A site that mixes greasy and charged side chains poses a chemical problem: a binder must cover the nonpolar surface without stripping water from charges it cannot pair. The target here, a SnoaL-like domain-containing protein from leotiomyceta, offers such a site along a helix and its neighbouring loops. All structures below are computed, and each change in binding is a model's prediction of interface quality for that mutant, not a measurement.

Target sequence: MALTDAILRAEVEKLYNSLQDQPQHSAEQAITVKRIIELHLVAFKYYDFERTKLLVDPNYKQHSIFVGDGRESLIDMAKIMEKWAESKWTEPGKPHIKMNIKRILVDGPYVVVQHHSQRWEGDIGNHVIDIYRVKDEKFTEHWESVMDVVPESELKHENGQF

Starting binder, a 78-residue minibinder: MNFFIAMMVFLVDLMDKKLKKKDKSGDIEEFKDFMDEYNLDATLNVINTMLSLPGLSPEDRKKLEKAKKKLKKVMKKH

Predicted complex (target, then binder):
């Protein structure tokens, strides 16, 4: 499915405006928030790697356990995720691992993304915290923490997991 | 077993099964399209990256090595 700048921009704005339980962002912070939303869309929903390259530093420093250093390693993993999603999702449109963003925080050069990740149809999912470093309008470094979402009955409270 | 390792094992198995069905036709252009569609080089790069990481359990290493051997056989059949 071909992605256009107009479609991408509209979807970024829609997702940005849908964010809840967020601090008020300065104009500069809002640009950063929209850029990380854009990265998630181009790399992990639309699998548009030319647009991904515009957002990610070639020497992208990776701290994830299973992804190597550099922009190429990120794109290799995204290519794998694309094929995985094609085998695990039957919905209309572009099959993709769902990354339902819950919160985005910005402090200086750091961006924190909290999302609910679903790897296959019916997946209860993962609770993921990503931290990115931004420099010169590109993402240059990434950390993550991943925890299983559990059935609601296993919680010791009624506040949900997000 | 870690999800990323399970994903790699699953995809290599799927590639092998789909290649065996396409290989019956003998159509080299159809095989070339398969190779490009499944990003076999990217798949090998990811497996090698995982195998090089510290803290990989012996069980997970064995599964990835088996997947790597199968992937290399898939890559050689064209």
């Amino acid at each position: 499915m071909a992605l256009t700048d107009a479609i991408l921009r509209a979807e970024v704005e829609k997702l940005y405006n849908s964010l809840q339980d967020q601090p008020q962002h300065s104009a500069e912070q809002a640009i950063t928030v929209k850029r990380i939303i854009e990265l998630h869309l181009v790399a992990f929903k639309y699998y548009d790697f030319e647009r991904t390259k515009l957002l990610v530093d070639p020497n992208y420093k990776q701290h994830s356990i299973f992804v190597g250093d550099g922009r190429e390693s990120l794109i290799d993993m995204a290519k794998i995720m694309e094929k995985w999603a094609e085998s695990k999702w039957t919905e209309p449109g572009k099959p993709h691992i769902k990354m339902n963003i819950k919160r985005i925080l910005v402090d200086g050069p750091y961006v924190v993304v909290q999302h609910h990740s679903q790897r296959w149809e019916g997946d209860i999912g993962n609770h993921v915290i990503d931290i990115y470093r931004v420099k010169d309008e590109k993402f240059t470094e990434h950390w993550e923490s991943v925890m299983d979402v559990v059935p609601e009955s296993e919680l010791k409270h009624e506040n949900g997991q997000f | 077993m870690n999800f990323f390792i399970a994903m790699m094992v699953f995809l290599v198995d799927l590639m092998d099964k789909k290649l065996k069905k396409k290989d019956k036709s003998g159509d080299i252009e159809e095989f070339k399209d398969f190779m490009d569609e499944y990003n076999l080089d990217a798949t090998l790069n990811v497996i090698n990256t995982m195998l090089s990481l510290p803290g990989l359990s012996p069980e997970d290493r064995k599964k990835l090595e088996k997947a790597k051997k199968k992937l290399k056989k898939v890559m050689k059949k064209h």

The binder's first helix lays F3, F4, M7, F10 and L11 across a surface that includes the target's F66, M77, I80, M81 and W84. Its third helix runs past target D76, K79, I80 and K83 toward F66. Each mutant is built on, and compared with, the best design so far, called the working design. Mutations always refer to the binder.

With F3K, predicted affinity decreases. In the first helix, F3 rests against the target's W84, R119 and W120, whereas lysine keeps only R119 and the binder shifts. Trading aromatic packing for a positive charge beside an arginine is the likely cost.

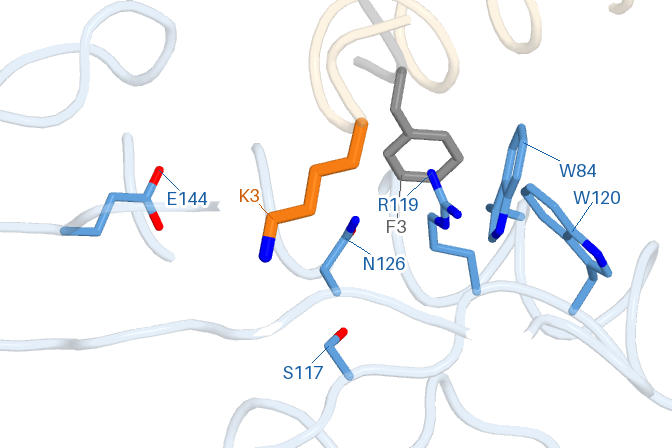
F3K near target W84, R119 and W120, with the old side chain gray, the new one orange and target residues blue. Throughout, dashed lines are the polar contacts of just the one model drawn; the description keeps to bonds found in a majority of the models.

E37N+A42V+M50Y sharply decreases predicted affinity, and the model can no longer place the binder reliably. In the third helix, E37 had formed a salt bridge with target K83, A42 had sat against D76, and M50 against F66. Lost charge pairing or added bulk could be responsible, but the mutations cannot be separated.

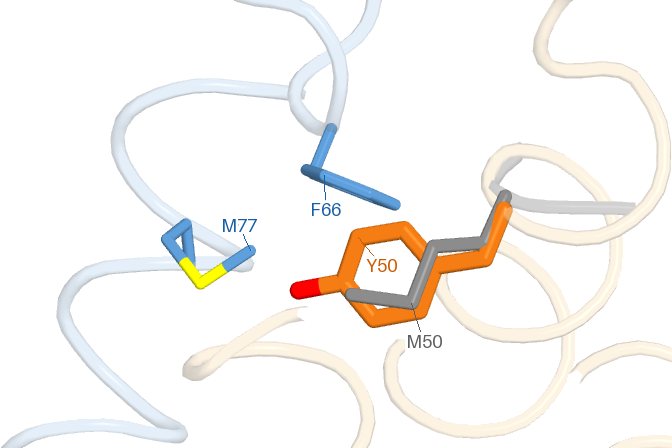
M50Y near target F66 and M77, with the mutant laid onto the earlier design's pose.

For T49F+L53V, predicted affinity is about the same. The new ring at 49 only grazes target I65 and F66, much as threonine grazed V67 and G68, and valine keeps the loop's contact with F66. The binder shifts, exchanging some contacts for others without net benefit.

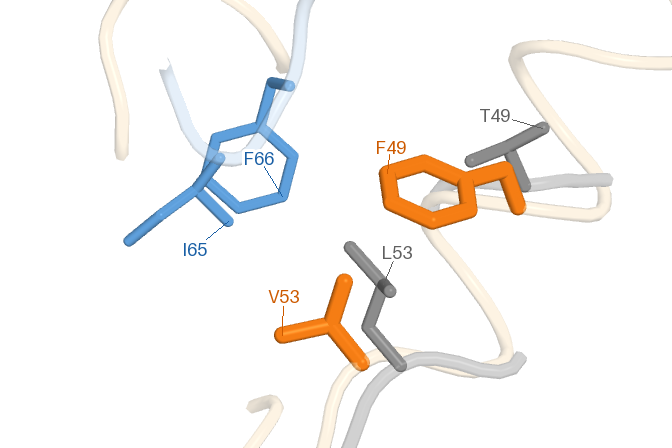
L53V and T49F near target I65 and F66, with the old binder laid onto the new pose.

F4Q leaves predicted affinity essentially unchanged. Glutamine gives up the phenylalanine's packing on target M77 and M81, but keeps F66 and forms a hydrogen bond to S64 in a shifted pose. The polar bond may compensate for the lost nonpolar surface.

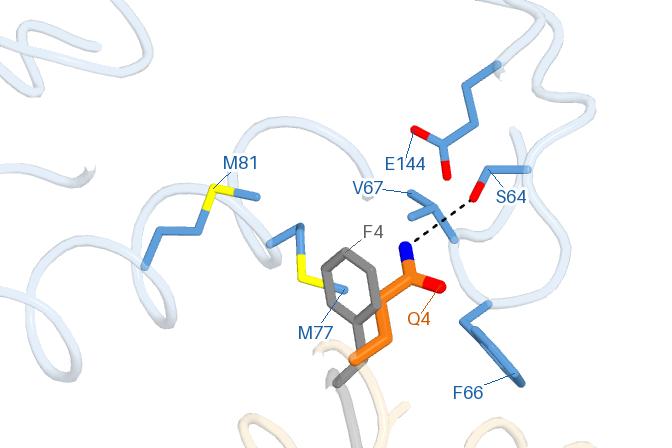
F4Q among target S64, F66, M77 and M81.

Predicted affinity decreases with M7F. Methionine touches target I80 and W84, and the ring also reaches M77, M81 and I97. However, the binder moves: its F3 leaves W84 and W120, and its I5 leaves F66. A rigid ring may gain its own contacts at its neighbours' expense.

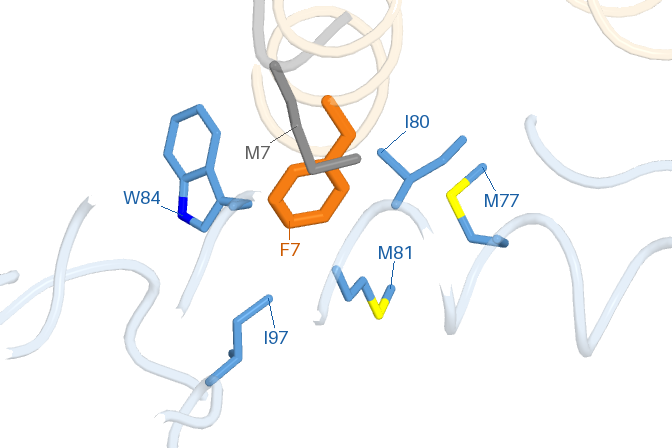
M7F among target M77, I80, M81, W84 and I97.

N2I also decreases predicted affinity. The asparagine just before the first helix lies against target F66, while isoleucine finds no stable partner and binder M1 takes over the contact. Asparagine often caps the start of a helix, a job isoleucine does poorly, which may contribute.

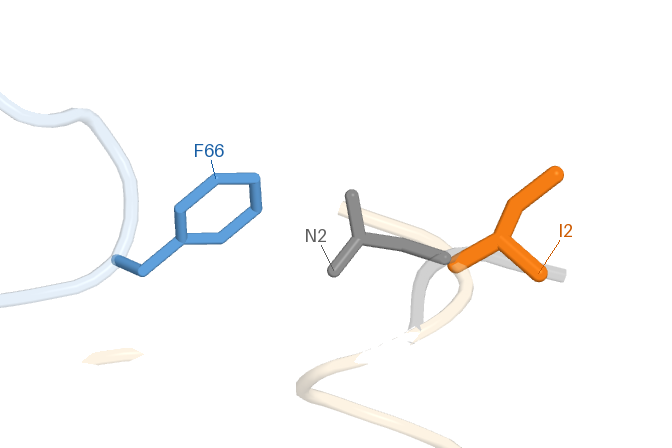
N2I beside target F66.

With Y38E, predicted affinity increases. The third-helix tyrosine leaned on target K83; glutamate instead lies along K79 and forms a salt bridge with it. Binder D33 gains a backbone hydrogen bond to K83, and F34 settles against that lysine. Complementing this positive stretch of the target plausibly explains the gain, and Y38E enters the working design.

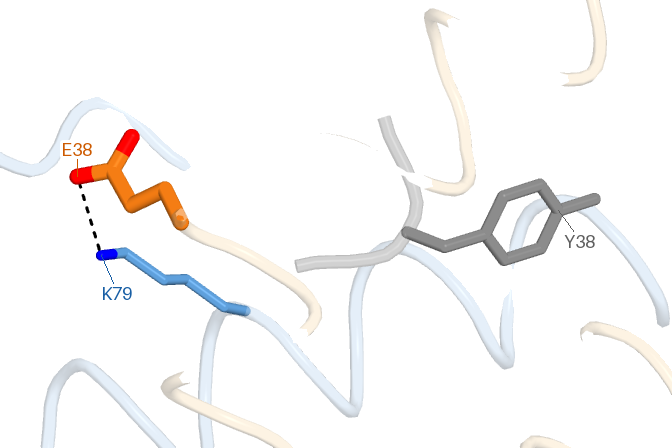
Y38E beside target K79, with the old binder laid onto the new pose.

F4I+T43V brings a steep decrease in predicted affinity. Isoleucine keeps target F66 and M77 but loses M81, and valine touches I80 as threonine did. Binder I5 also loses F66, and L11 loses W84. The first helix may be seated less well, though neither mutation can be blamed alone.

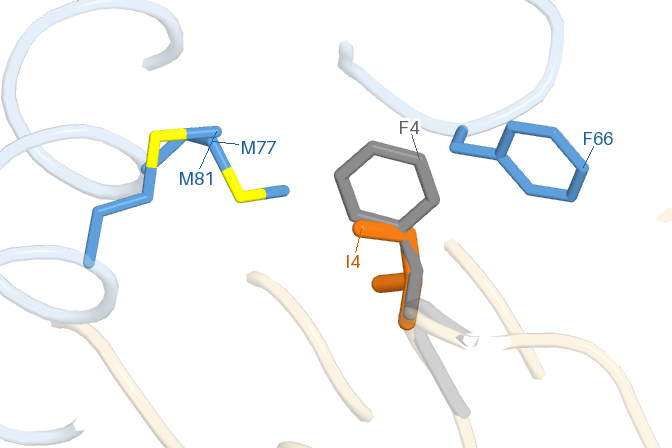
F4I near target F66, M77 and M81.

N39T increases predicted affinity and is kept. In the current pose, both asparagine and threonine at this third-helix position lie against target K83, so the contacts do not explain the gain.

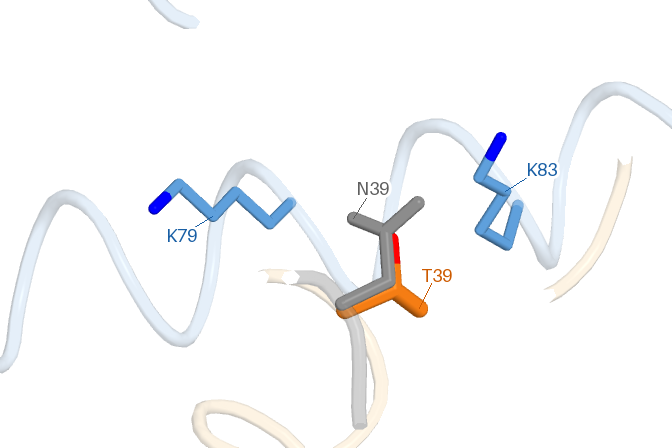
N39T near target K79 and K83.

For M7A+T39S, predicted affinity decreases greatly, and no dependable binding arrangement emerges. Alanine removes most of the side chain that covered target I80 and W84, while serine removes a methyl group from the residue against K83. A hollow at position 7 is a plausible cause, but it is not tested separately.

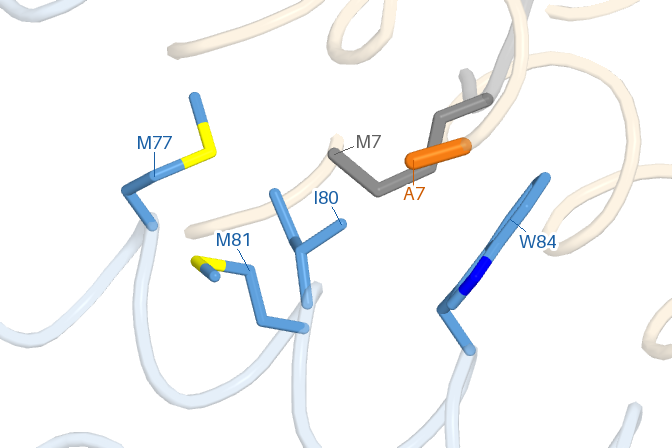
M7A near target M77, I80, M81 and W84.

N2D+L11F+L53I decreases predicted affinity substantially. Aspartate keeps target F66, and isoleucine keeps I65 and F66. In the first helix, phenylalanine retains the leucine's contacts with I80 and K83 but loses W84. That suggests a poor fit at position 11, although the other mutations may contribute.

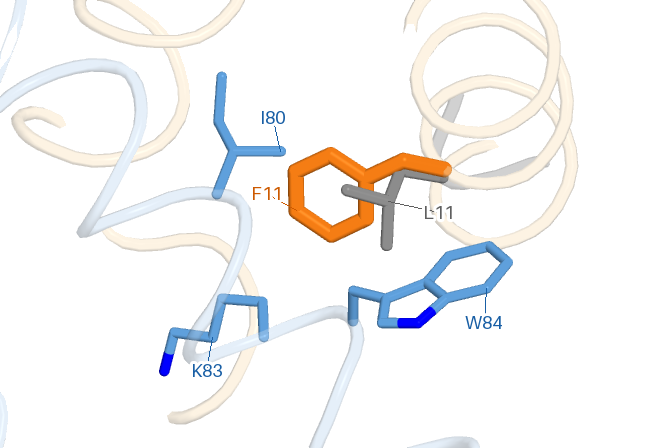
L11F near target I80, K83 and W84.

Predicted affinity holds roughly steady with F34G. The second-helix ring lay against target K83, which glycine scarcely reaches, so this side-chain contact appears dispensable. The working design keeps F34.

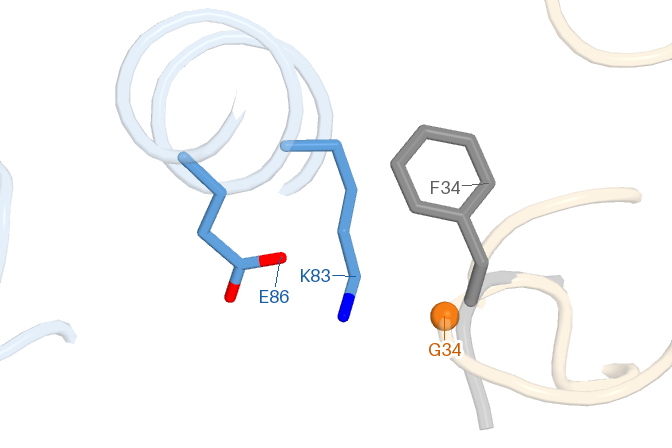
F34G near target K83 and E86.

With A6Q+T43F+L53A, predicted affinity increases. Position 6 has no lasting target contact before or after. Phenylalanine at 43 extends the threonine's packing on target I80 to K83, whose long carbon chain can support a ring. Alanine at 53 keeps F66 but releases I65. Elsewhere, binder F3 gains I97 and T49 gains V67, while M8 leaves I80 and F10 leaves S87. No single mutation can claim the gain, and all three are carried forward.

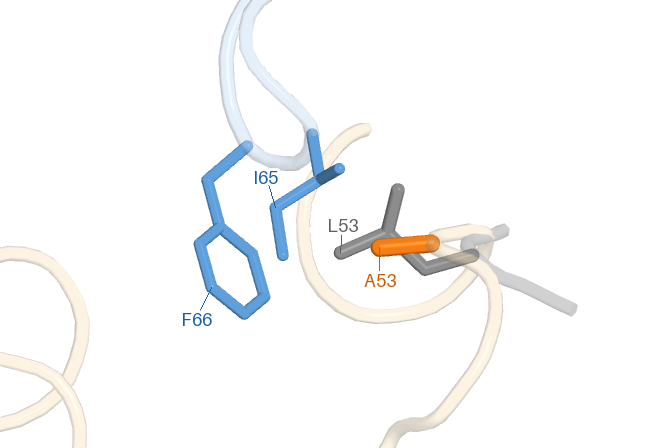
L53A beside target I65 and F66.

F4Y+T49N makes little difference to predicted affinity. Tyrosine keeps target F66 and M77, loses M81, and forms a hydrogen bond to E144. Asparagine gives up the threonine's packing on V67 and only brushes nearby residues. Gains and losses may cancel, and neither mutation is adopted here.

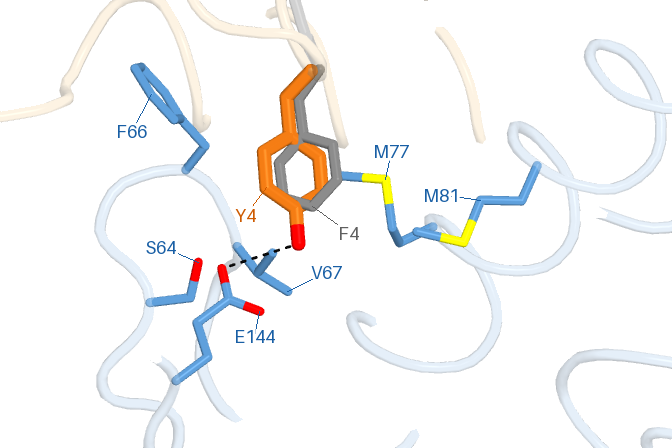
F4Y among target F66, M77, M81 and E144.

V46L decreases predicted affinity. The third-helix valine fits against target D76, M77 and I80. Leucine loses D76, and binder F43 comes away from K83, as though the longer side chain props the helix off the surface.

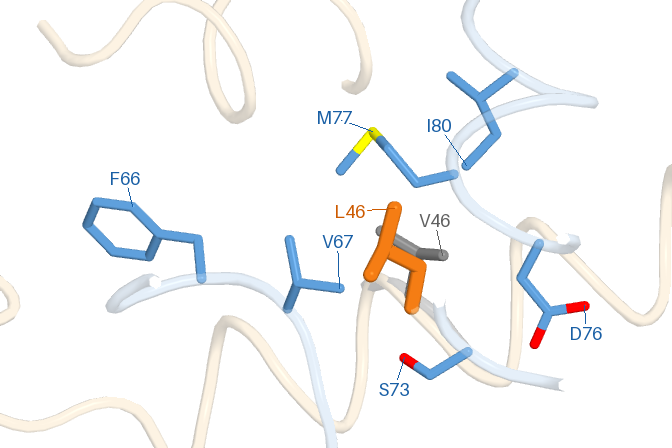
V46L near target D76, M77 and I80.

A large decrease in predicted affinity follows N2G+L11G. Neither glycine holds on to the target, so position 2 loses F66 and position 11 loses I80, K83 and W84. Besides removing packing surface, glycine may loosen the first helix. Each mutation's share is unknown.

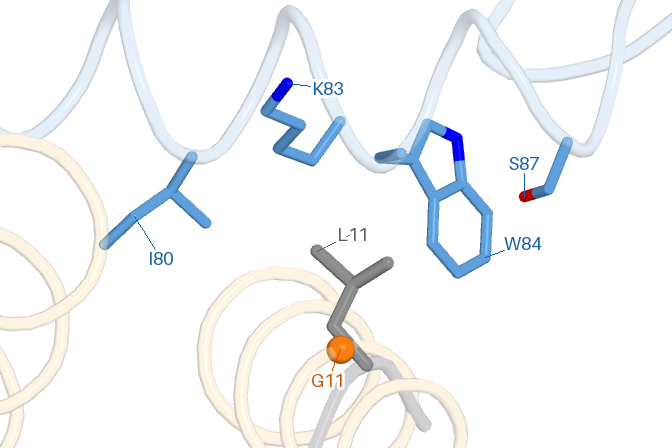
L11G near target I80, K83 and W84.

With F4Y+H78Y, predicted affinity increases. Tyrosine at 4 again loses target M81 and forms a hydrogen bond to E144, now packing against V67 and E144 as well as F66 and M77. Its ring suits the nonpolar surface, and its hydroxyl suits the carboxylate. Position 78, the binder's last residue, has no stable target contact in either form. Since F4Y gives no gain alongside T49N, its partner mutation seems to matter, and the credit stays with the pair. Both join the working design.

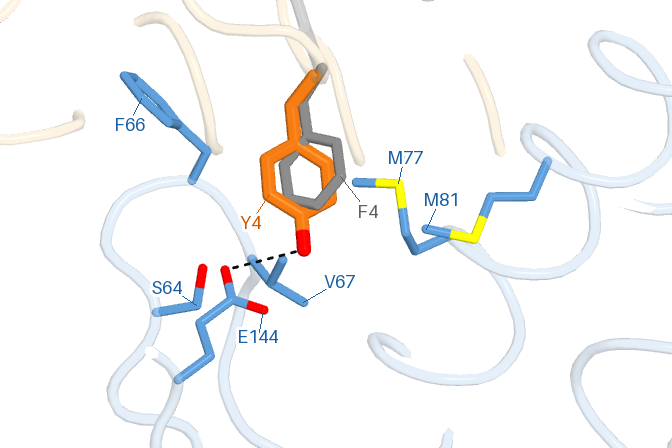
F4Y near target F66, V67, M77 and E144.

I5F+F43Y+N45S decreases predicted affinity sharply. Position 5 still touches target F66, and serine preserves the hydrogen bond to D76. Tyrosine at 43 keeps I80 but loses K83, binder M35 also leaves K83, and Y4 loses its packing on E144. The fit appears to loosen in separate places, with no single cause identifiable.

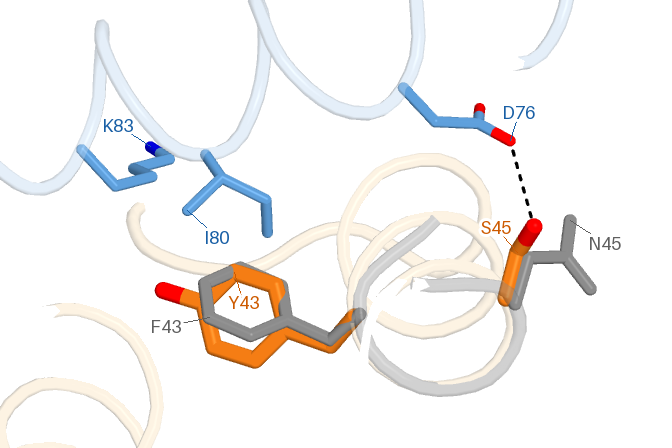
F43Y and N45S near target D76, I80 and K83.

D13N has no appreciable effect on predicted affinity. Neither residue at this first-helix position engages the target consistently, so the charge probably matters little, and D13 stays.

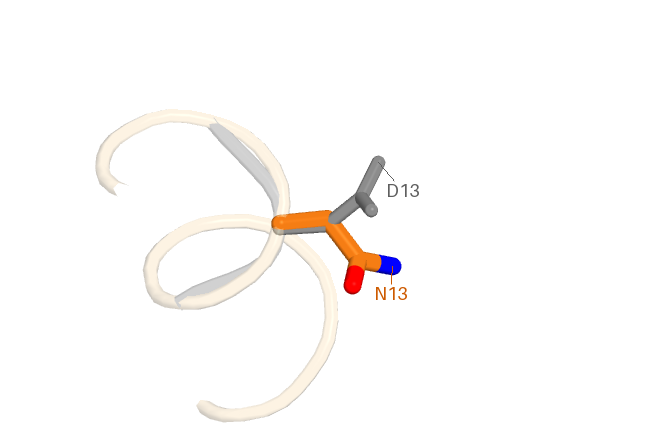
D13N, with no target residue close enough to be drawn.

The best design overall is the one produced by F4Y+H78Y, carrying F4Y+A6Q+Y38E+N39T+T43F+L53A+H78Y relative to the start. Its predicted affinity is far higher than the starting binder's, and the model is confident in its interface.

Final sequence: MNFYIQMMVFLVDLMDKKLKKKDKSGDIEEFKDFMDEETLDAFLNVINTMLSAPGLSPEDRKKLEKAKKKLKKVMKKY

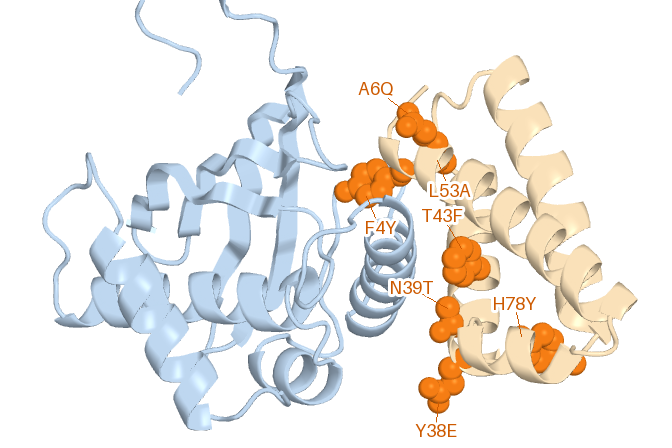
The final complex, with the target pale blue, the binder pale orange and side chains that differ from the start as orange spheres.

The predictions favor a binder that covers the target's I80 and W84 with well-fitted nonpolar side chains. On the first helix, that means an aromatic residue at 3, flexible methionine at 7 and leucine at 11, with F10 also resting on W84. Position 4 tolerates glutamine or tyrosine, each of which finds a hydrogen-bond partner, and the best design uses tyrosine to reach E144. Asparagine at 2 is preferred to isoleucine beside target F66, which binder I5, M50 and A53 also surround.

Along the third helix, the predictions favor compact valine at 46 and threonine at 39, with F43 spanning target I80 and K83 and N45 hydrogen bonded to D76. Glutamate at 38 is favored near the target's lysines, although its salt bridge to K79 does not persist in the final model. They argue against lysine at 3, added bulk at 7 or 46, and combinations that strip the side chain from 7 or 11. Extra contacts at one position are a poor guide when they displace the rest of the interface.